# Nanobody interface review: a cupin domain target

The target is a cupin domain-containing protein from Actinomycetota, and the sequence used may be one domain of it. The site spans several strands and neighbouring loops, mixing hydrophobic side chains, arginines and exposed backbone.

Target sequence: MAKIEREFHTPTNPWIDRSPGNDAQVLSVDEETGAFTRLSRLAPHTDTSPQGEQVHACWEEVYIVSGTIYDIGLDQWFEAGQYAVRPPGMKHGPWKAGPEGTVMLEWRYALTDDRERLPRDHYETP

Starting nanobody (VHH): EVQLVESGGGLVQAGGSLRLSCVASGITISDDVLAWYRQPPGNERDWVATIIDGLTYYADSVKGRFTVSRDNAKNTLYLQMNSLEPEDTATYYCWDLDQLIWGQGTLVTVSS

Modelled complex:
């Protein structure tokens, strides 16, 4: 199954709290694979250090729609208009949101071949 | 070390209920996209349900009978299966998109 075809619309899914100062609104999902696109928000000055550094075995892409975020691990601020592509295994965060918070468009997905592999094989083959 | 372990399968009469569990170890699954799949004997693996950020999605064949949920405190994914039918007989697997891993599976047999 693939993501359902839909033209421009106002998103209607709820914003769902993930942790203090951190919520998300899923925009689309390929229901079978779990591949998704969502908006993520950090409220002003939110610190995700309790969640720790993140890493995924899938691909992740992120575009900063508004505001600023600080990557604690990199000791560096990032701002609206900037974009990241994270291949499997790329470590990132934790984050601090700037004084106006941040809104990010993010999506995660696995390539079809990675999903069909046995568990051991899928993250040992870049 | 990173693994998903399903449990809760067994033999059940048609019309009955079972609750499957998928316990994660070596990772925290609270932010992960998680799914259930099933493989009927001699057949391909079929998608059953997906959960992302508390939103849930179901295959047409199980809508209204199955419920997927997550307990972050227990690092566990659940599948509540009600009104079971013989066609639900399969090995059930949990899947984590973020980690690209499958569990080992748990067998559900629904007898008429």
């Amino acid at each position: 199954m693939a993501k359902i075809e839909r033209e421009f619309h106002t998103p209607t899914n709820p914003w769902i709290d993930r942790s203090p100062g951190n919520d998300a609104q899923v925009l689309s999902v390929d229901e079978e694979t779990g591949a998704f696109t969502r908006l993520s928000r950090l409220a002003p000055h939110t610190d995700t250090s309790p969640q720790g550094e993140q890493v995924h075995a899938c691909w992740e892409e992120v575009y900063i729609v508004s505001g600023t975020i600080y990557d604690i691990g990199l000791d560096q601020w990032f701002e609206a208009g900037q974009y990241a592509v994270r291949p499997p295994g790329m470590k990132h965060g934790p984050w601090k949101a700037g004084p106006e918070g941040t809104v990010m468009l993010e999506w995660r997905y696995a390539l079809t071949d990675d999903r069909e592999r046995l568990p051991r094989d899928h993250y040992e083959t870049p | 070390e990173v693994q998903l372990v399903e449990s809760g399968g067994g033999l059940v009469q048609a019309g009955g209920s079972l609750r499957l569990s998928c316990v994660a170890s070596g990772i925290t699954i609270s932010d992960d996209v998680l799914a259930w799949y099933r493989q009927p004997p001699g057949n391909e693996r079929d998608w059953v349900a997906t959960i992302i950020d508390g939103l849930t999605y179901y295959a047409d064949s199980v809508k209204g009978r199955f419920t997927v949920s997550r307990d972050n405190a227990k690092n566990t994914l659940y599948l509540q299966m009600n009104s079971l039918e013989p066609e639900d007989t399969a090995t059930y697997y949990c899947w984590d998109l973020d980690q690209l891993i499958w569990g080992q599976g748990t067998l559900v047999t629904v007898s008429s």

Numbering is sequential along each chain and follows no antibody scheme. All structures and effects described here come from computation, not experiment.

At the outset, the binder's CDR2 lies across target Ile16, Val26 and Val29, and its Asp53 pairs with target Arg18 and Arg38. Framework Tyr37 and Trp47 hydrogen-bond to the backbone of target Glu32 and Glu31, respectively, while CDR3 Asp98 pairs with target Arg108. Each mutant is made from, and compared with, the working design, meaning the best so far.

## CDR2 and CDR3 along the strands and loops

Changing Leu97 to Asp in CDR3 is predicted to weaken binding greatly. Leucine rests against target Gly34, and the mutant has no reliable pose. Burying a carboxylate here probably costs more than nearby target Arg108 can repay.

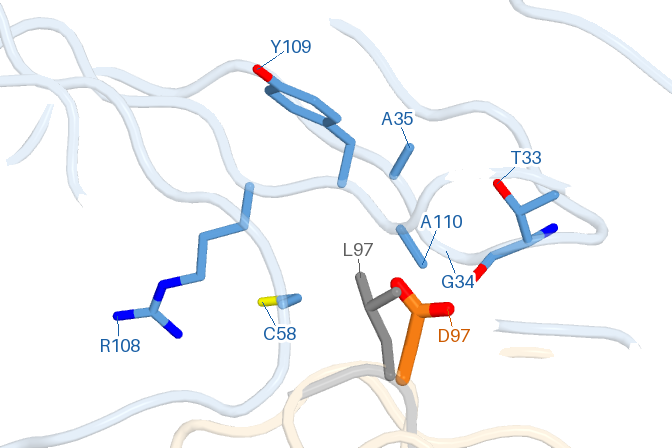
Leu97 to Asp, laid onto the earlier design's pose, with the old side chain gray, the new one orange and target residues, including Gly34 and Arg108, blue. Only one of the repeated predictions is pictured each time, with dashes for its possible hydrogen bonds; only those that persist from model to model count as bonds in the text.

In CDR2, Leu55 to Arg brings a large predicted loss of binding. Leucine covers target Asn13, Pro14, Ile16 and Val26, a mostly nonpolar patch that likely suits a charged group poorly. The mutant cannot be placed with confidence.

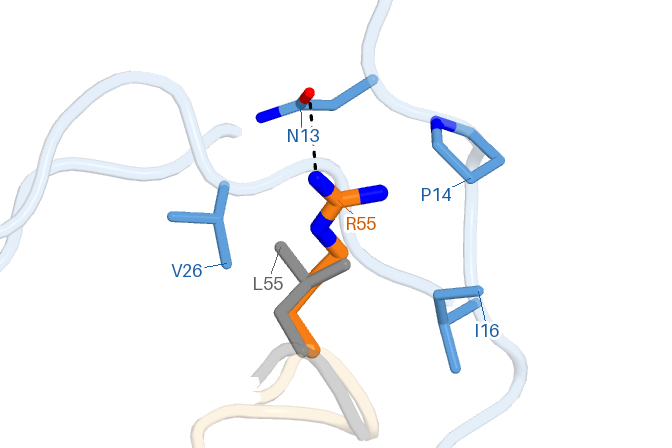
Leu55 to Arg beside target Asn13, Pro14, Ile16 and Val26.

Tyr57 to Asp, also in CDR2, is predicted to weaken binding sharply. The ring lies against target Val29 and Glu31, so aspartate would plausibly lose that packing and repel the glutamate. No dependable pose is available to confirm this.

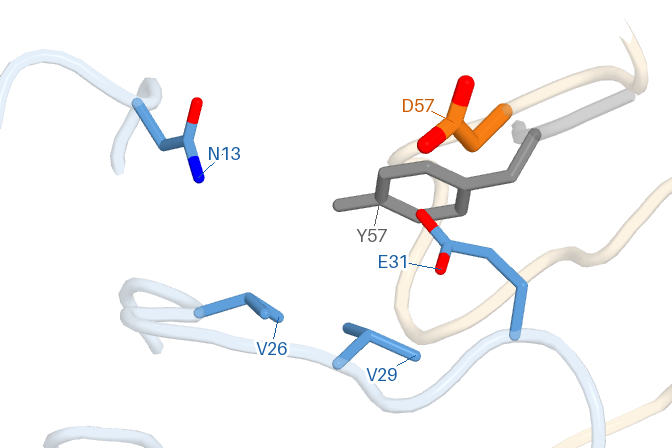
Tyr57 to Asp near target Val29 and Glu31.

Combining Gly54 to Asp in CDR2 with Leu100 to Tyr in CDR3 leaves predicted binding far weaker. Glycine only grazes target Ile16, while leucine sits against target Ala57 and Ala110. The mutant's placement is uncertain, and neither substitution can be singled out.

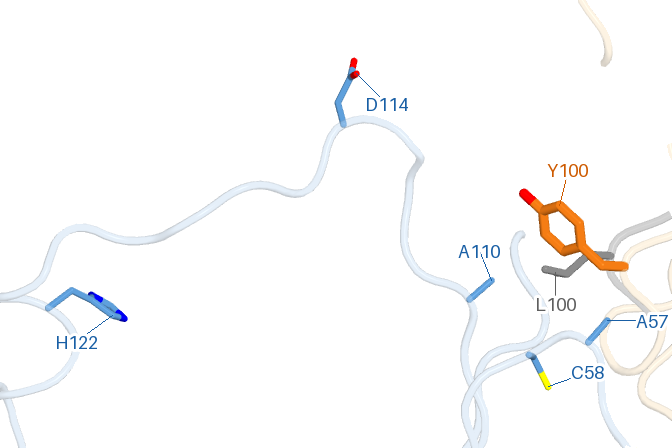
Leu100 to Tyr near target Ala57, Ala110 and Asp114.

Val33 to Pro in CDR1, together with Leu100 to Ala, is predicted to weaken binding. Proline keeps valine's contacts with target Gly34 and Phe36, while alanine retains target Ala57 but loses Ala110. Binder Leu55, Asp98 and Trp102 also lose their respective contacts with target Ile16, His56 and Pro119. Either substitution could cause this loosening.

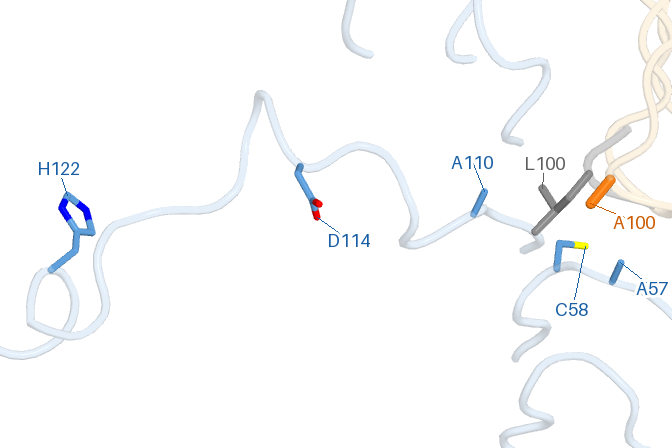
Leu100 to Ala near target Ala57 and Ala110.

With Tyr57 to Glu, predicted binding falls steeply. No trustworthy pose replaces the ring's packing against target Val29 and Glu31. Both acids fare badly here, which suggests that extra length cannot offset a negative charge or the missing ring.

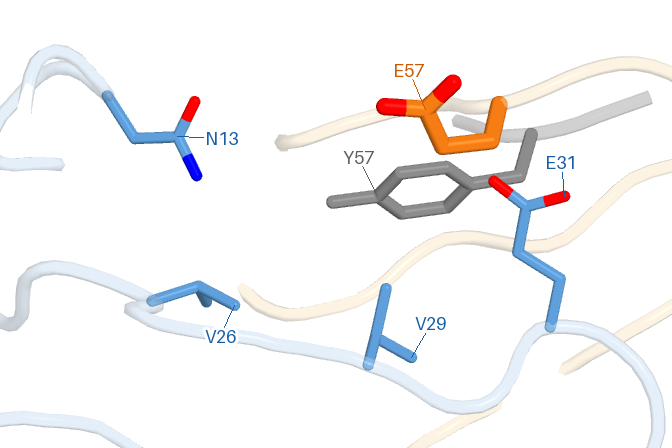
Tyr57 to Glu beside target Val29 and Glu31.

Gly54 to Arg plus Leu100 to Lys is predicted to weaken binding severely. The pair puts positive charges where the binder meets target Ile16, Ala57 and Ala110, and the complex is not confidently modelled. Charge beside nonpolar surface or the loss of glycine's backbone freedom could be responsible.

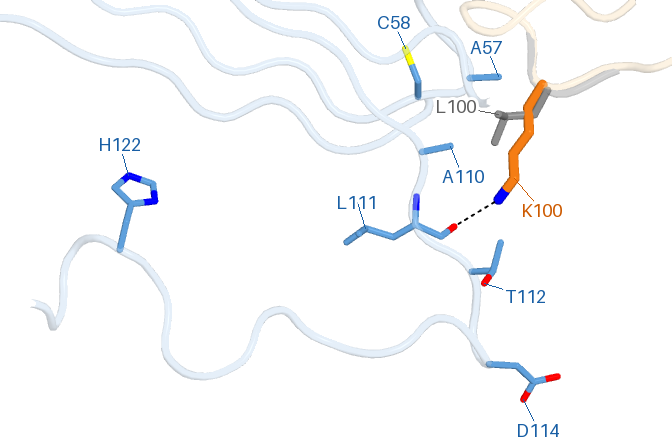
Leu100 to Lys near target Ala57, Ala110 and Asp114.

The Leu97 to Asn mutant is expected to bind more weakly. Asparagine still touches target Gly34 and adds a hydrogen bond to its backbone. Elsewhere, binder Asp98 loses its hydrogen bond to target His56, and target Ile16 trades binder Leu55 for Asp53. The added bond apparently does not make up for leucine's hydrophobic surface.

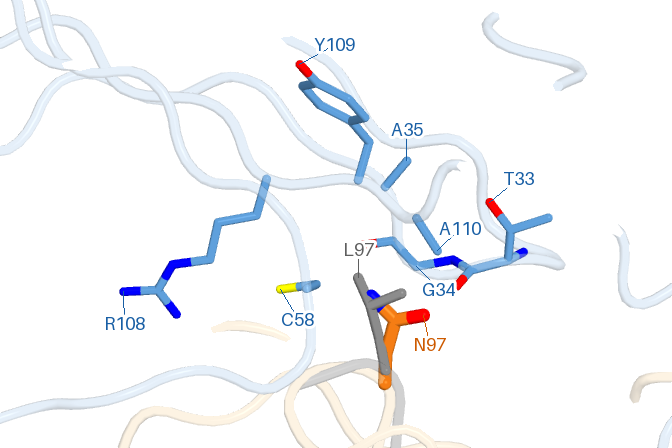
Leu97 to Asn among target Gly34, Cys58 and Arg108.

Two CDR2 substitutions, Thr50 to Asn and Asp53 to Phe, together weaken predicted binding greatly. Threonine hydrogen-bonds to the backbone of target Glu31, and aspartate forms salt bridges with target Arg18 and Arg38. Phenylalanine cannot make those bridges, but the mutant has no reliable pose and the two effects are not separated.

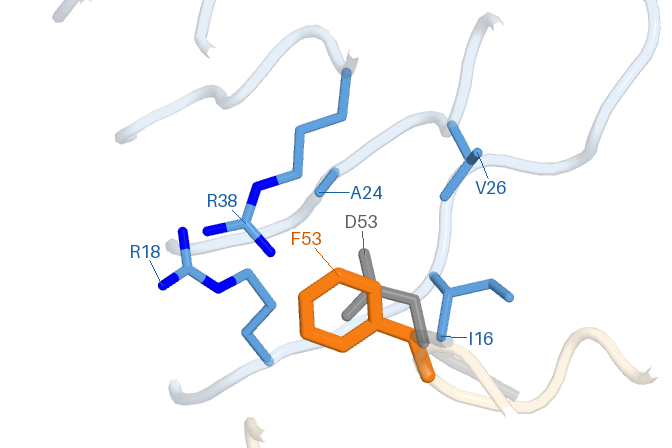
Asp53 to Phe near target Arg18, Val26 and Arg38.

## CDR1 beside target Arg18

Asp31 to Val is predicted to strengthen binding, and this mutant replaces the starting sequence as the working design. Aspartate forms a salt bridge with target Arg18, whereas valine only brushes target Arg18 and Arg108. These contacts alone do not explain the gain.

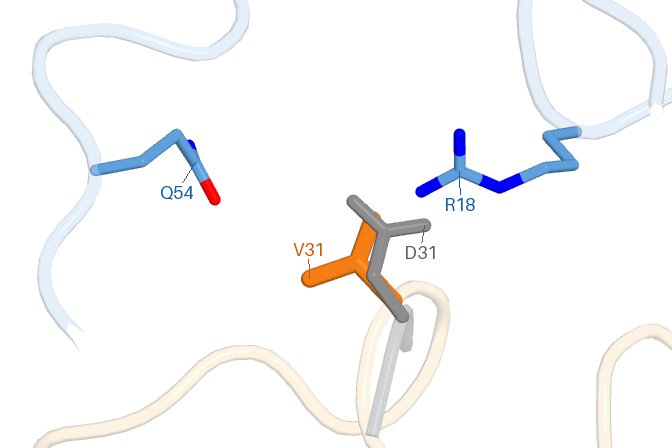
Asp31 to Val near target Arg18 and Gln54.

## The C-terminal side of CDR3

Leu100 to Thr weakens predicted binding. Threonine keeps the contact with target Ala57 and hydrogen-bonds to its backbone, while the pose shifts and binder Leu97 reaches target Cys58. The shorter, more polar side chain may fill this spot less well than leucine.

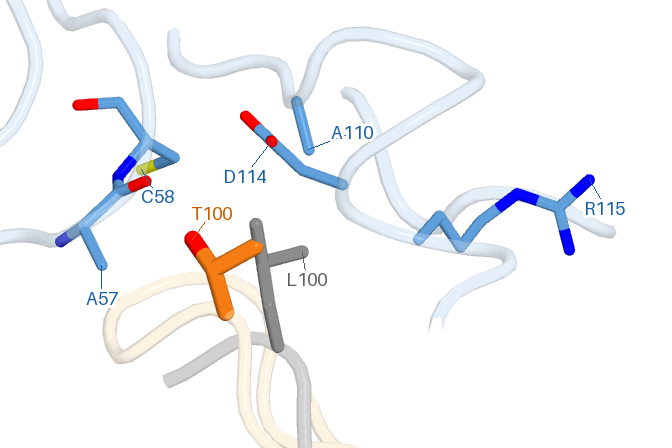
Leu100 to Thr beside target Ala57, Cys58 and Ala110.

For Ile101 to Asp, the prediction is much weaker binding. Neither residue makes a persistent target contact, and binder Leu97 even gains contacts with target Cys58 and Arg108, so the interface offers no clear explanation. Isoleucine may instead support the shape of CDR3.

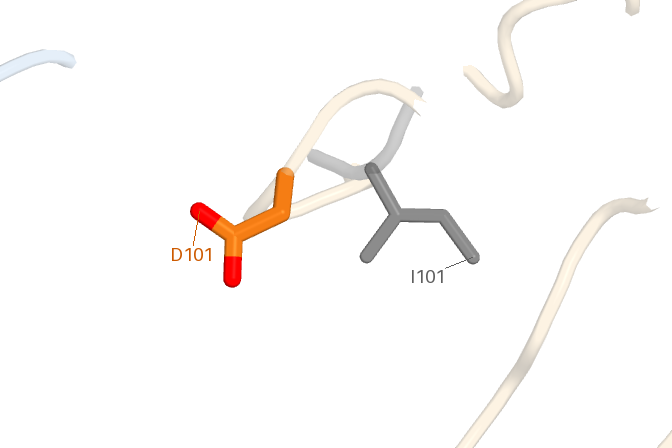
Ile101 to Asp, with the old binder laid onto the new pose and no target residue close enough to draw.

## Around the target's Glu31 loop

Thr50 to Tyr is predicted to weaken binding substantially. Tyrosine exchanges threonine's hydrogen bond to the target Glu31 backbone for one to the Thr33 backbone, and lies against target Glu31, Thr33 and Gly34. Binder Trp47 also loses its bond to target Glu31, and binder Val33 loses target Gly34. The bulky ring seems to disturb a close fit around this loop.

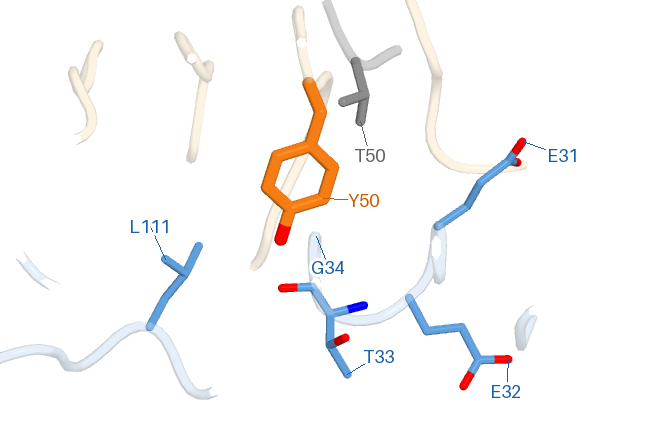
Thr50 to Tyr beside target Glu31, Glu32, Thr33 and Gly34.

Making Tyr57 to Phe and Leu97 to Phe together strengthens predicted binding, and both join Val31 in the working design. Binder Phe57 keeps the contacts with target Val29 and Glu31 without a hydroxyl. Where Leu97 meets only target Gly34, Phe97 also reaches target Thr33, Ala35, Cys58, Arg108, Tyr109 and Leu118. Binder Gln99 gains a hydrogen bond to the backbone of target Val55, and binder Leu100 now touches target Asp114. Better filling of the pocket by Phe97 is a plausible reason, although neither substitution is tested alone.

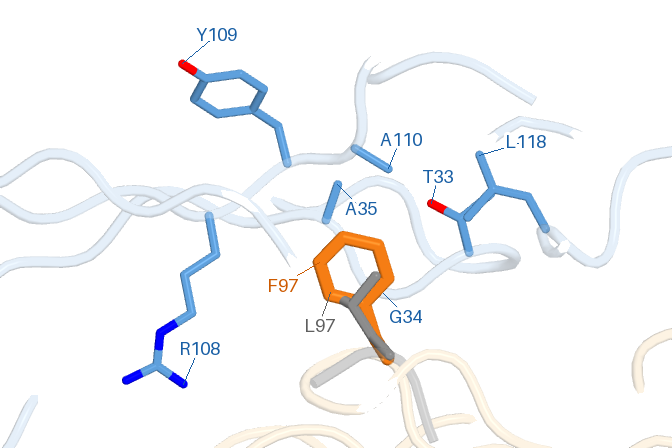
Leu97 to Phe among target Gly34, Ala35, Arg108, Tyr109 and Leu118.

## The target's arginine pair and Ala57 surface

Asp53 to Gly causes a large drop in predicted binding. It removes the side chain that lies against target Arg18 and bridges to both Arg18 and Arg38, and no convincing pose remains. The lost charge pairing is the likely cause, perhaps along with a more flexible CDR2.

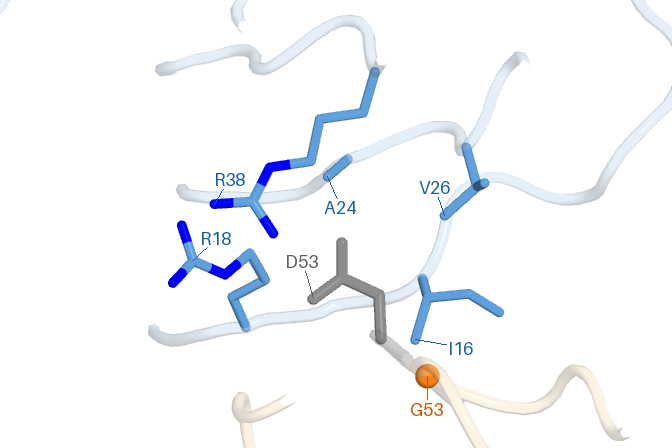
Asp53 to Gly near target Arg18 and Arg38.

On its own, Leu100 to Ala is predicted to weaken binding. Leucine contacts target Ala57, Asp114 and Arg117, and its backbone hydrogen-bonds to that arginine, whereas alanine scarcely reaches Ala57. Binder Trp95 loses its hydrogen bond to target Thr33, and binder Asp98 loses its backbone pairing with target Cys58 and its packing against Arg108. Leucine therefore appears to help seat the surrounding loop.

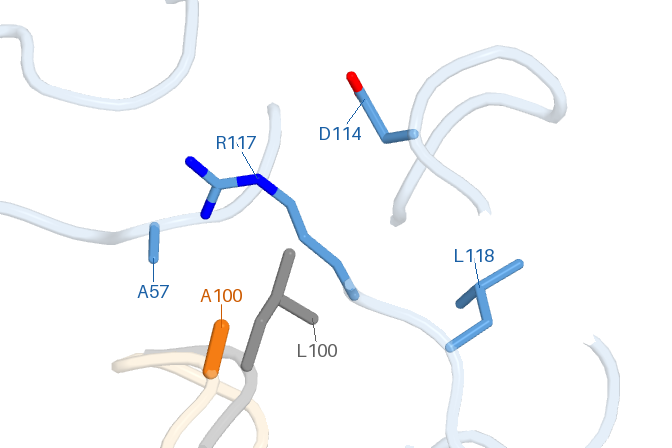
Leu100 to Ala near target Ala57, Asp114 and Arg117.

## The interface as a whole

The best design carries Asp31 to Val, Tyr57 to Phe and Leu97 to Phe. It is predicted to bind far more strongly than the starting nanobody, with a confidently modelled interface.

Final sequence: EVQLVESGGGLVQAGGSLRLSCVASGITISVDVLAWYRQPPGNERDWVATIIDGLTFYADSVKGRFTVSRDNAKNTLYLQMNSLEPEDTATYYCWDFDQLIWGQGTLVTVSS

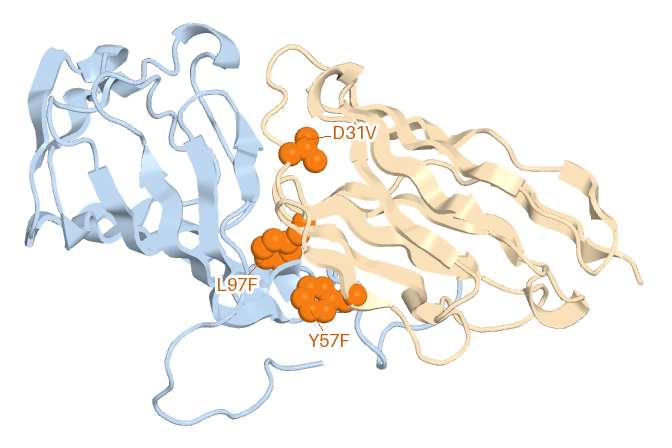
The whole final complex, with the target pale blue, the binder pale orange and the substituted Val31, Phe57 and Phe97 side chains as orange spheres.

The predictions favor hydrophobic packing in both CDR3 and CDR2. In CDR3, that means phenylalanine at 97, in the pocket between target Gly34 and Tyr109, and leucine at 100, against target Ala57. In CDR2, it means Ile52 and Leu55 over target Val26, and an aromatic ring at 57 beside target Val29 and Glu31.

The favored acidic residues face the target's arginines. In the final model, binder Asp53 pairs with target Arg18 and Arg38, binder Asp98 with target Arg108, and binder Asp32 with all of these, while binder position 31 does better as valine. Binder Tyr37, Trp47, Thr50 and Trp95 hold the target backbone from Glu31 to Thr33. Of these acids and hydrogen-bond partners, only Asp53 and Thr50 are tested by substitution.

The predictions argue against acids at binder positions 57, 97 and 101, arginine at 55, a bulky ring at 50, smaller or more polar residues at 97 and 100, and removal of Asp53. Charged residues at 54 also fare poorly, though they appear only alongside changes at 100. In these mutants, a new hydrogen bond does not pay when it comes at the cost of a good existing fit.